# Reading a nanobody interface, mutation by mutation

Our target is the DUF1508 domain-containing protein from a Gammaproteobacteria bacterium.

Target sequence, possibly a single domain: MHDEPDKNEYQVTAVEKTSAPEGMLGDNWYRYVIRRGKQVIDCKKTGSLKAVTEHAASVAELINSRHLRGGRK

Starting nanobody, numbered sequentially along the chain: QLQLVESGGGLVQAGGSMRLSCAASRNFNILRMGWHRQAPGKQRELVAKILYEFTNYADSVKGRFTISRDNTKNTVYLQMNSLKVEDTAVYYCAAHLNGGLEPYWGQGTQVTVSS

Modelled complex:
């Protein structure tokens, strides 16, 4: 492909079941990854697969909104 | 290994409607699906993408196009209403596997909107 239209945007690239972070409880943890080229956001969140995925999508949209607008005070 | 097969393209008059379909060949862990299009002499552009219930649309198609996905059939659809001549393009299906960096692409289907 010559060009990918969304390569300048942060996008969710993974949502994977994982263990709880050290010192935390529960077995409903997911790792989510948001990526724009070499920029990577890699976080864990408790919740259902759907809820964590929706959260990750919302985070990506928020970052893209600020990135495109140049940020605000 | 993932194969995407588009269908539903063709010729339609302006103001008309058309529905595209794209089926994935295997039950892979597909995170995101979408539609892109490329008009002659232009770069490929995003039309719509879907991640669970989250949808995003290009401004040029908002209110006219609807993306939907049937996870039980690994199939994504694009309902195109109120078609305009400028919607004429080859439409490509895309799928991103969970944890994958690069999308898989379909072969493309031609949509031609005549005035």
């Amino acid at each position: 492909m010559h060009d990918e239209p969304d390569k300048n945007e942060y996008q969710v690239t993974a949502v994977e079941k994982t263990s709880a972070p050290e010192g935390m409880l529960g077995d409903n943890w997911y790792r989510y990854v948001i990526r724009r080229g070499k920029q990577v956001i890699d976080c864990k969140k408790t919740g259902s697969l759907k809820a964590v995925t929706e959260h990750a999508a919302s985070v990506a949209e928020l970052i893209n909104s600020r990135h495109l607008r140049g940020g605000r005070k | 290994q993932l194969q995407l097969v588009e269908s539903g393209g063709g010729l339609v008059q302006a103001g008309g409607s058309m529905r595209l379909s794209c089926a994935a060949s295997r039950n892979f862990n597909i995170l995101r699906m979408g539609w892109h299009r490329q008009a002659p002499g232009k770069q490929r552009e995003l039309v719509a993408k879907i991640l669970y219930e989250f949808t995003n649309y290009a401004d040029s198609v908002k209110g006219r196009f609807t993306i939907s996905r049937d996870n039980t059939k690994n199939t994504v659809y694009l309902q195109m209403n109120s078609l305009k001549v400028e919607d004429t393009a080859v439409y490509y299906c895309a799928a991103h596997l969970n944890g994958g960096l690069e999308p898989y692409w379909g072969q493309g289907t031609q949509v031609t909107v005549s005035s």

Every structure and outcome here is a computer prediction, with nothing measured in a lab.

## CDR2 and the target helix

We begin with two binder mutations, F54Y and G99Q. F54 rests on the target's helical E54, A57 and S58, while G99 makes a backbone-to-backbone hydrogen bond with target T13. The variant comes out behind in the prediction. It has no reliable pose, so we cannot tell which mutation is responsible.

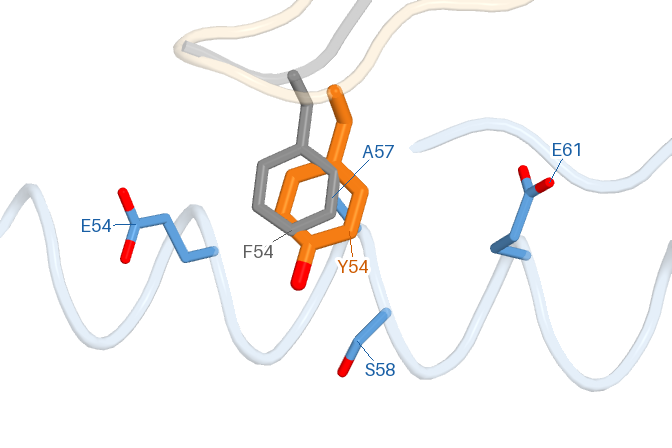
F54Y beside target E54, A57, S58 and E61, with the old side chain gray, the new one orange and target residues blue. Here and below, any dashes link polar atoms that lie close in one sampled model; the discussion ignores those that don't recur across predictions.

From the start again, we pair F54K with Y52A, removing a ring that lies against target L49, K50 and T53. The prediction hardly moves. A52 touches only T53, while K54 touches target A57 and forms a salt bridge with E61, which may offset the lost packing.

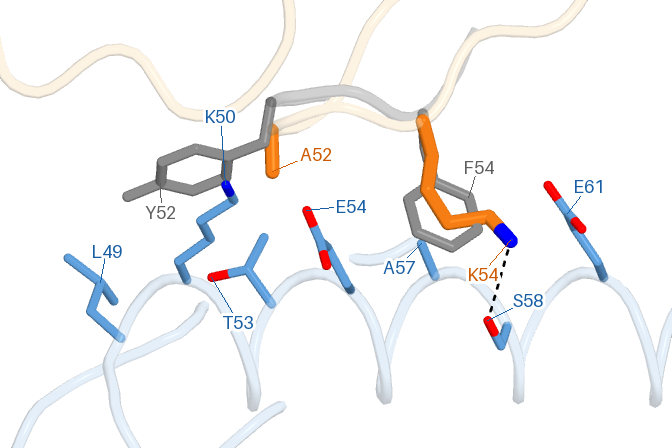
F54K and Y52A along the target helix from L49 to E61.

Next come E53D and N56R. Binder E53 pairs with target K50, and N56 hydrogen-bonds to target E61. This variant is expected to be a stronger binder and becomes our baseline, the design we build on. D53 keeps the salt bridge and adds a backbone hydrogen bond to target E54, while R56 pairs with target E9 and E61. Either could supply the gain.

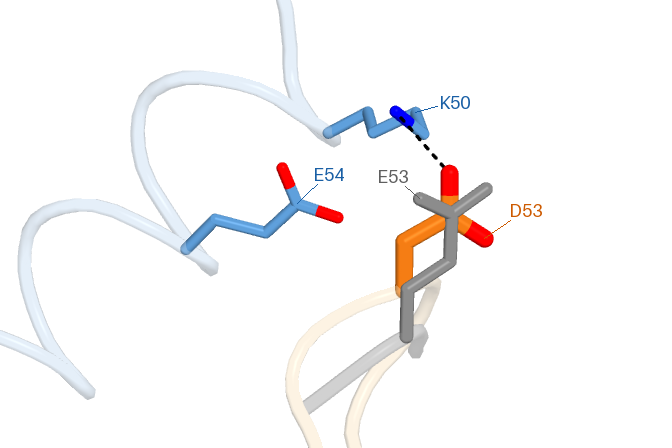
E53D beside target K50 and E54.

Now R56I alone replaces the arginine that bridges those two glutamates. The modelled interaction gets stronger, and we keep I56. It lies against target E61, while binder L51 and F54 gain contact with the helix. Snug packing may be worth more here than salt bridges, which must compete with water.

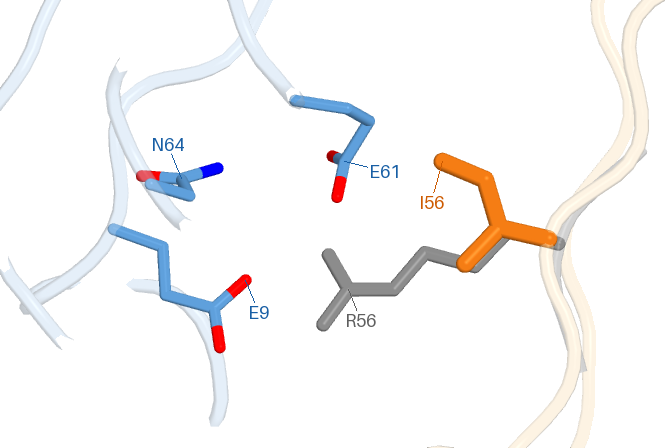
R56I with target E9, E61 and N64.

## Where strand and helix meet

In CDR1, L31Q changes a leucine nestled against target V12, T13 and V15. The predicted effect is strongly negative, and no dependable pose emerges. A polar amide probably suits this largely nonpolar stretch of strand poorly.

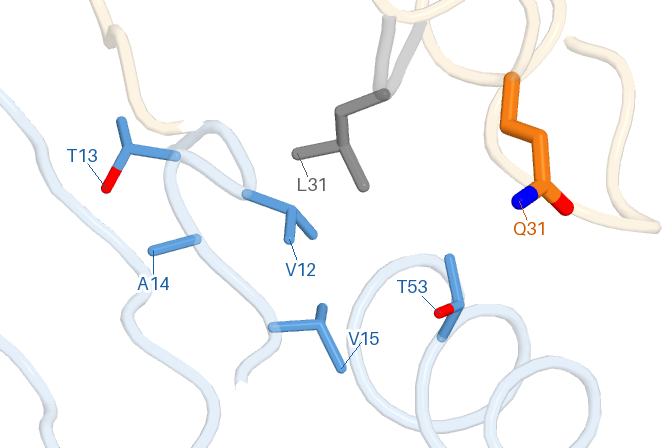
L31Q overlaid on the baseline pose, near target V12, T13, A14 and V15.

Consider L51I with H96Y. L51 touches target V12, T53 and A57, whereas H96 only grazes target Q11. Predicted binding is about level, so the baseline stays. I51 loses A57 and Y96 hydrogen-bonds to target D6; the two effects may cancel, or both may be small.

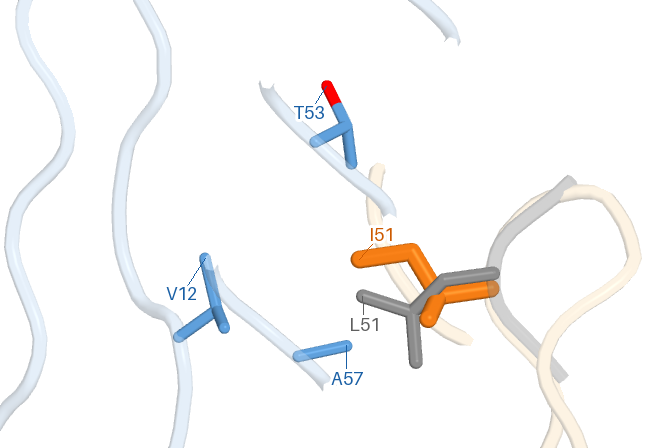
L51I among target V12, T53 and A57.

We then combine Y52A, D53E and I56N. Y52 covers target L49, K50, T53 and E54, D53 bonds with K50 and E54, and I56 leans on E61. The variant is predicted to destabilize the complex greatly. A52 scarcely reaches the helix, E53 loses both bonds while staying near negatively charged E54, and N56 hydrogen-bonds to E61. The loop seems to loosen in several places at once.

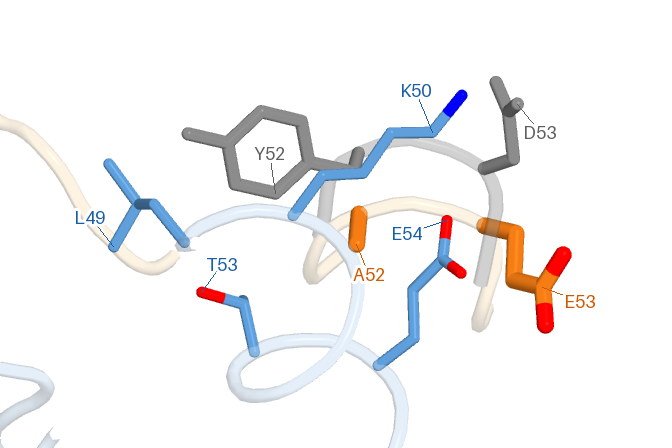
Y52A and D53E facing target L49, K50, T53 and E54.

G99A adds just a methyl group where the binder's backbone bonds to target T13. The modelled interaction gets much weaker, with no trustworthy pose. Glycine probably permits a close approach or a backbone shape that other residues cannot manage, which could also explain our first variant.

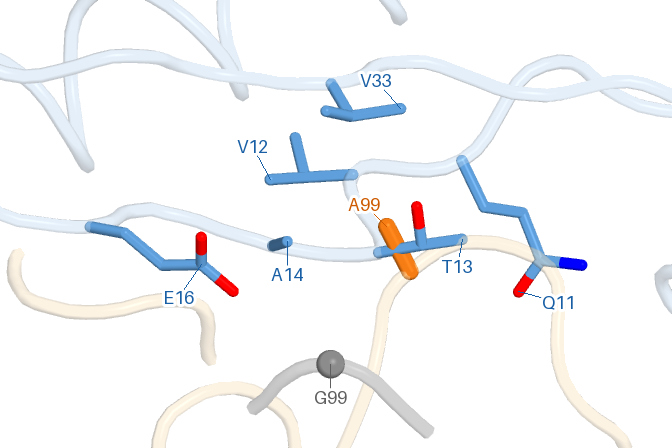
G99A overlaid on the baseline pose, near target Q11, V12, T13 and A14.

Take Y52A with I56R, changing the ring beside target K50 and the isoleucine on target E61. We expect a weaker binder from this prediction. A52 retains only target T53 and E54, and R56 again pairs with E9 and E61. Arginine already trails isoleucine here, so we cannot assign the loss to alanine.

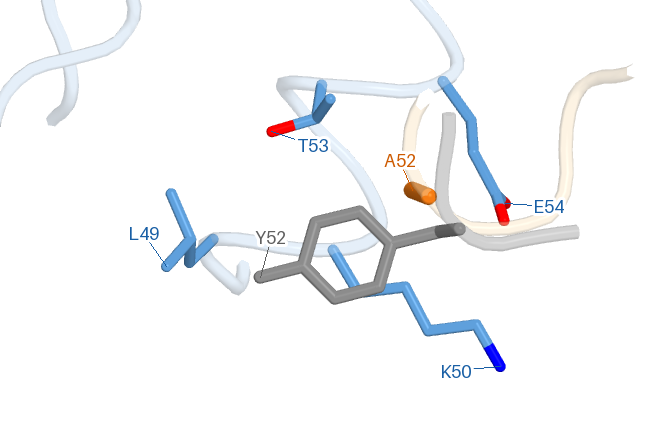
Y52A beside target L49, K50, T53 and E54.

## Polar contacts across the loops

R32M, K49H and G99N arrive together. R32 hydrogen-bonds to target Q11 and the V12 backbone, K49 pairs with target E61, and G99 bonds to target T13. The variant falls far behind in the prediction and cannot be placed reliably. Losing glycine might be enough, so the other mutations remain hard to judge.

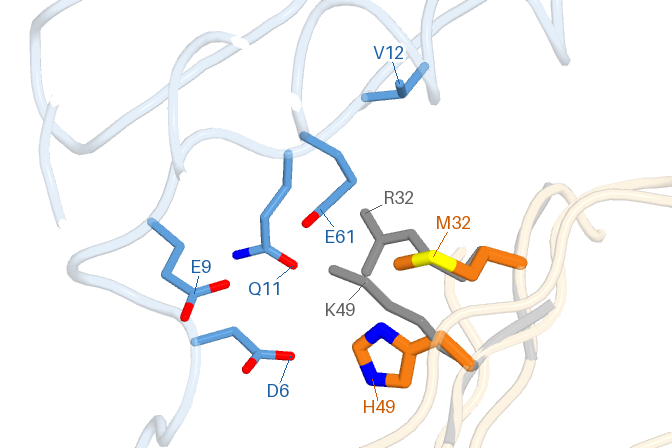
R32M and K49H overlaid on the baseline pose, with target D6, E9, Q11, V12 and E61.

Now we try Y52Q, L97I and E102H. Y52 sits on the target helix, L97 brushes target T13, and E102 lies near the like-charged target E4. The predicted effect is roughly neutral, and we carry none forward. Q52 still contacts target K50, T53 and E54, I97 remains marginal, and H102 has no lasting partner. Position 52 apparently can manage without a ring.

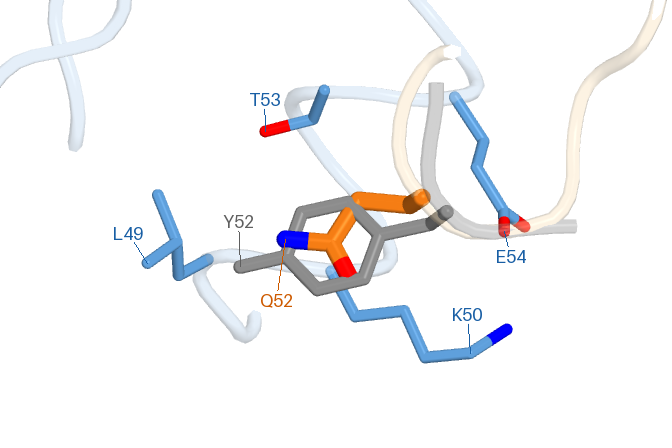
Y52Q against target L49, K50, T53 and E54.

N98D changes a CDR3 amide that hydrogen-bonds to the backbone of target V15. This is expected to be a much weaker binder. D98 keeps a bond there and even adds packing on target A14 and V15, but it sits near E16. Repulsion between the acids is a likely cause.

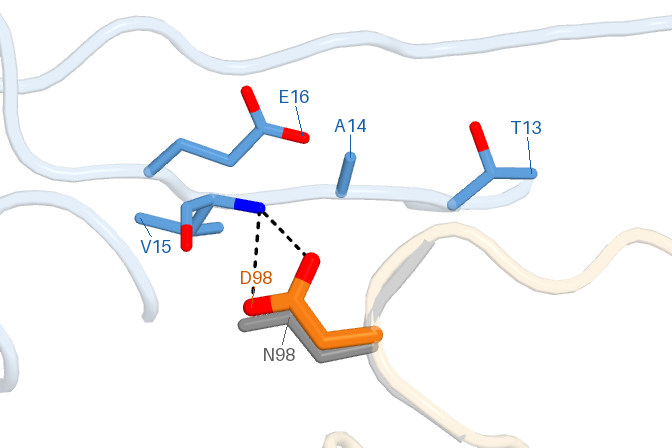
N98D beside target T13, A14, V15 and E16.

With Y52G, D53G and N98V, we alter the binder's helix packing, its salt bridge to target K50 and its hydrogen bond to target V15. The modelled interaction weakens sharply, leaving no credible pose. Lost side-chain contacts and a floppier CDR2 could both contribute.

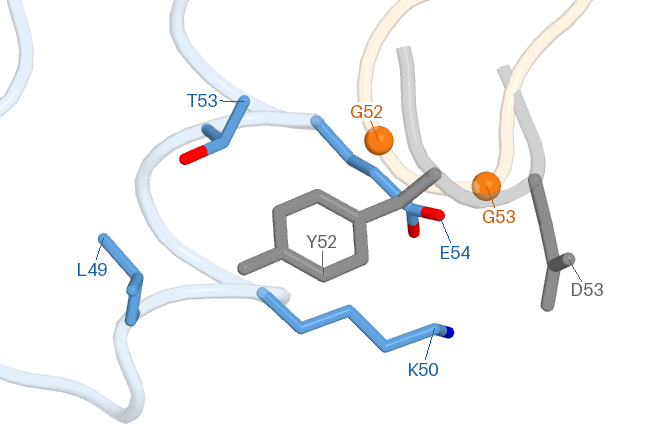
Y52G and D53G overlaid on the baseline pose, near target L49, K50, T53 and E54.

## The helix face and its neighbours

Next are L51Y, F54Y and Y57F. L51 touches target V12, T53 and A57, F54 covers target E54, A57, S58 and E61, and Y57 has no regular partner. The variant is predicted to stabilize the complex and becomes the baseline. Y51 keeps the leucine's partners, Y54 leaves E61 but adds a backbone hydrogen bond to target E54, and F57 stays out of contact. Fuller packing or the new bond may help, though no mutation is isolated.

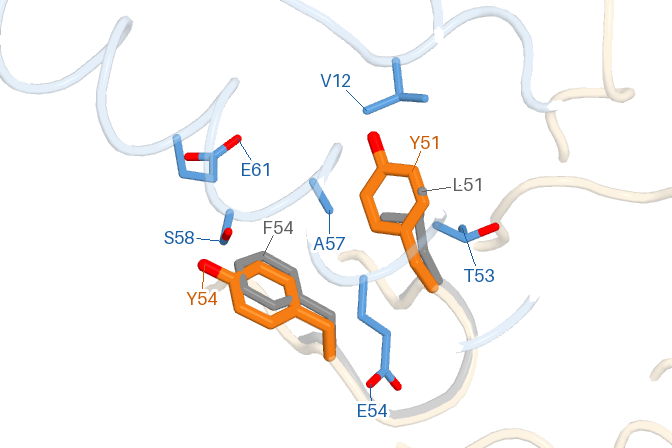
F54Y and L51Y with target V12, T53, E54, A57, S58 and E61.

On that design, D53L and Y54R replace the partner of target K50 and the ring over target E54, A57 and S58. The predicted effect is large and negative. L53 touches K50 but cannot form a salt bridge, and R54 keeps the backbone bond to target E54 without packing against it. Either loss could matter.

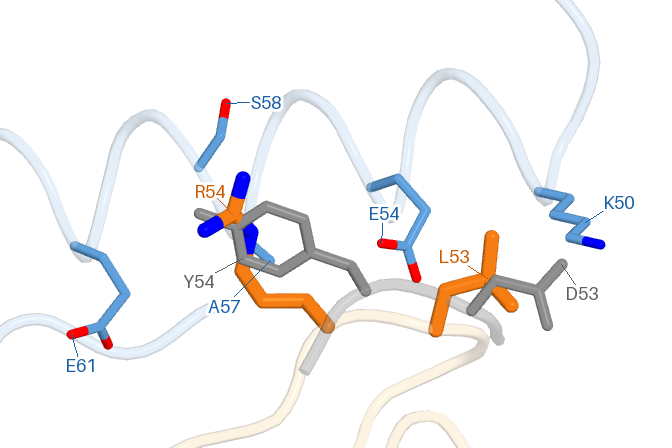
Y54R and D53L with target K50, E54, A57, S58 and E61.

R32Y and N98R change the binder's hydrogen-bonding partners for target Q11, V12 and V15. This variant comes out far behind in the prediction. Y32 merely skims Q11 and V12, while R98 rests on target V15 and L49 without the backbone bond. Bulk seems a poor substitute for well-placed hydrogen bonds.

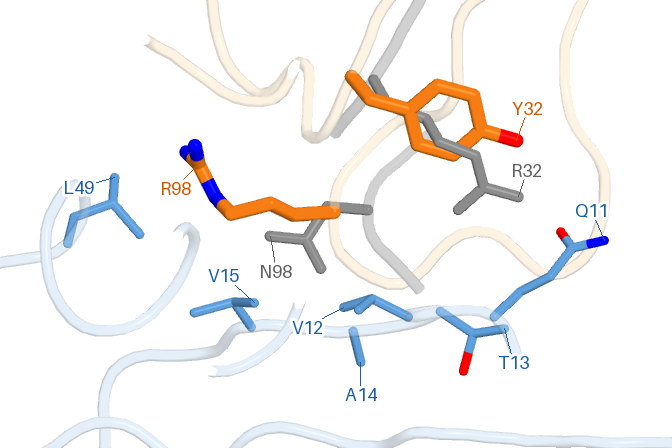
N98R and R32Y near target Q11 through V15 and L49.

We also pair R32Y with Y52H, changing the same strand-binding arginine and the ring on target K50, T53 and E54. The modelled interaction gets weaker. H52 preserves those contacts, and Y32 bonds to target Q11 but not the V12 backbone. That missing bond may contribute, as may binder K49 parting from target E61.

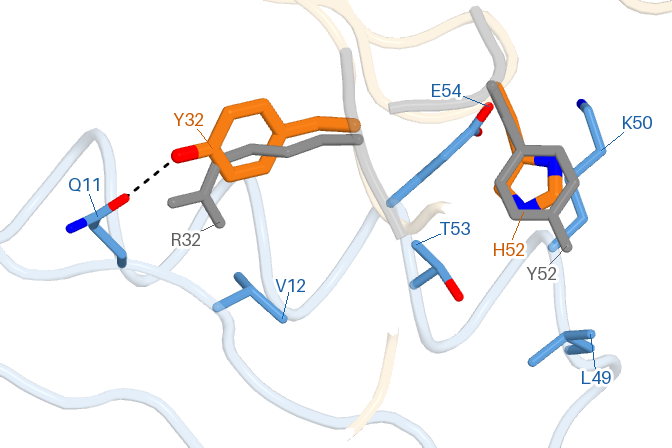
Y52H and R32Y with target Q11, V12, K50, T53 and E54.

Y52A, Y54R and I56N change side chains lining the target helix from K50 to E61. The predicted effect is negative. A52 touches only target E54, while R54 and N56 make polar contacts with E61. These may simply displace binder K49, which loses its salt bridge there; binder R32 also lets go of the target's V12 backbone.

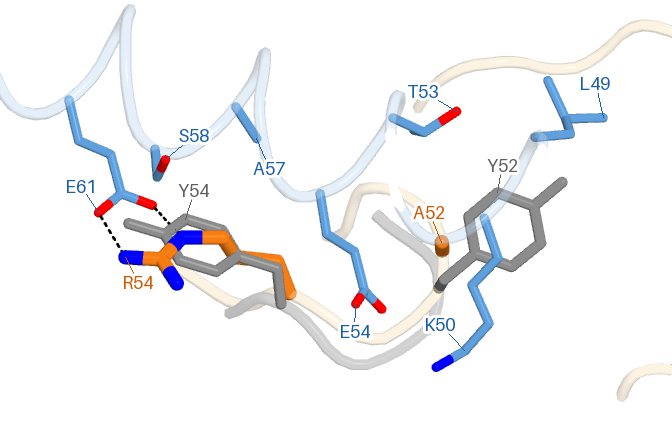
Y54R and Y52A along the target helix from L49 to E61.

Y51I, Y52A and Y54K replace the tyrosines covering target V12 and the helix. The variant is predicted to destabilize the complex. I51 loses target A57, A52 loses target K50, and K54 pairs with target E61 in place of binder K49. Packing is apparently surrendered for little electrostatic return.

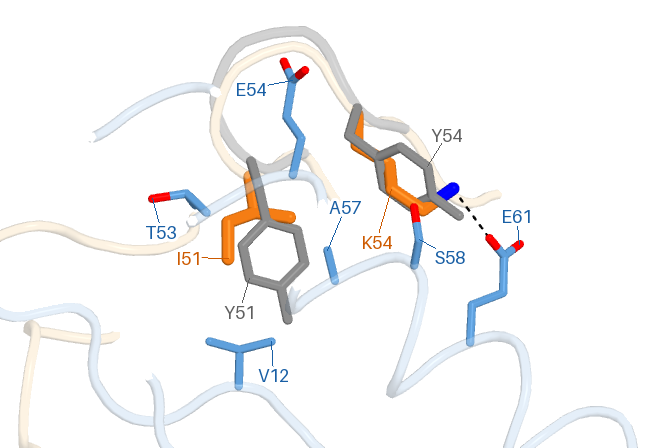
Y54K and Y51I with target V12, T53, A57, S58 and E61.

## The whole interface

The best design overall carries L51Y, E53D, F54Y, N56I and Y57F. It is expected to be a much stronger binder than the start, with moderate confidence in its modelled interface.

Its sequence: QLQLVESGGGLVQAGGSMRLSCAASRNFNILRMGWHRQAPGKQRELVAKIYYDYTIFADSVKGRFTISRDNTKNTVYLQMNSLKVEDTAVYYCAAHLNGGLEPYWGQGTQVTVSS

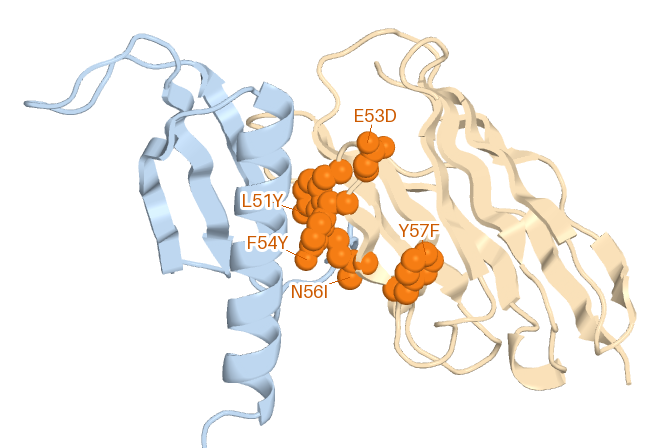
The final complex, with the target pale blue, the binder pale orange and side chains that differ from the start as orange spheres.

So what does this target want? Along its strand, the predictions favor a binder with nonpolar L31 against V12 and T13, neutral N98 bonding to the V15 backbone, and G99 beside T13. Single mutations support all three. They also favor R32 bonding to target Q11 and V12, although that evidence comes from combined mutations.

Along the helix, the predictions favor nonpolar I56 over arginine against target E61. Less directly, they support aromatic rings at binder positions 51 and 54, a short acid at 53 for target K50, and keeping K49 paired with E61. Position 52 looks more tolerant, though no variant with alanine there comes out ahead.

The predictions argue against a polar residue at binder position 31, a negative charge at 98, anything larger than glycine at 99, and trading helix packing for additional salt bridges.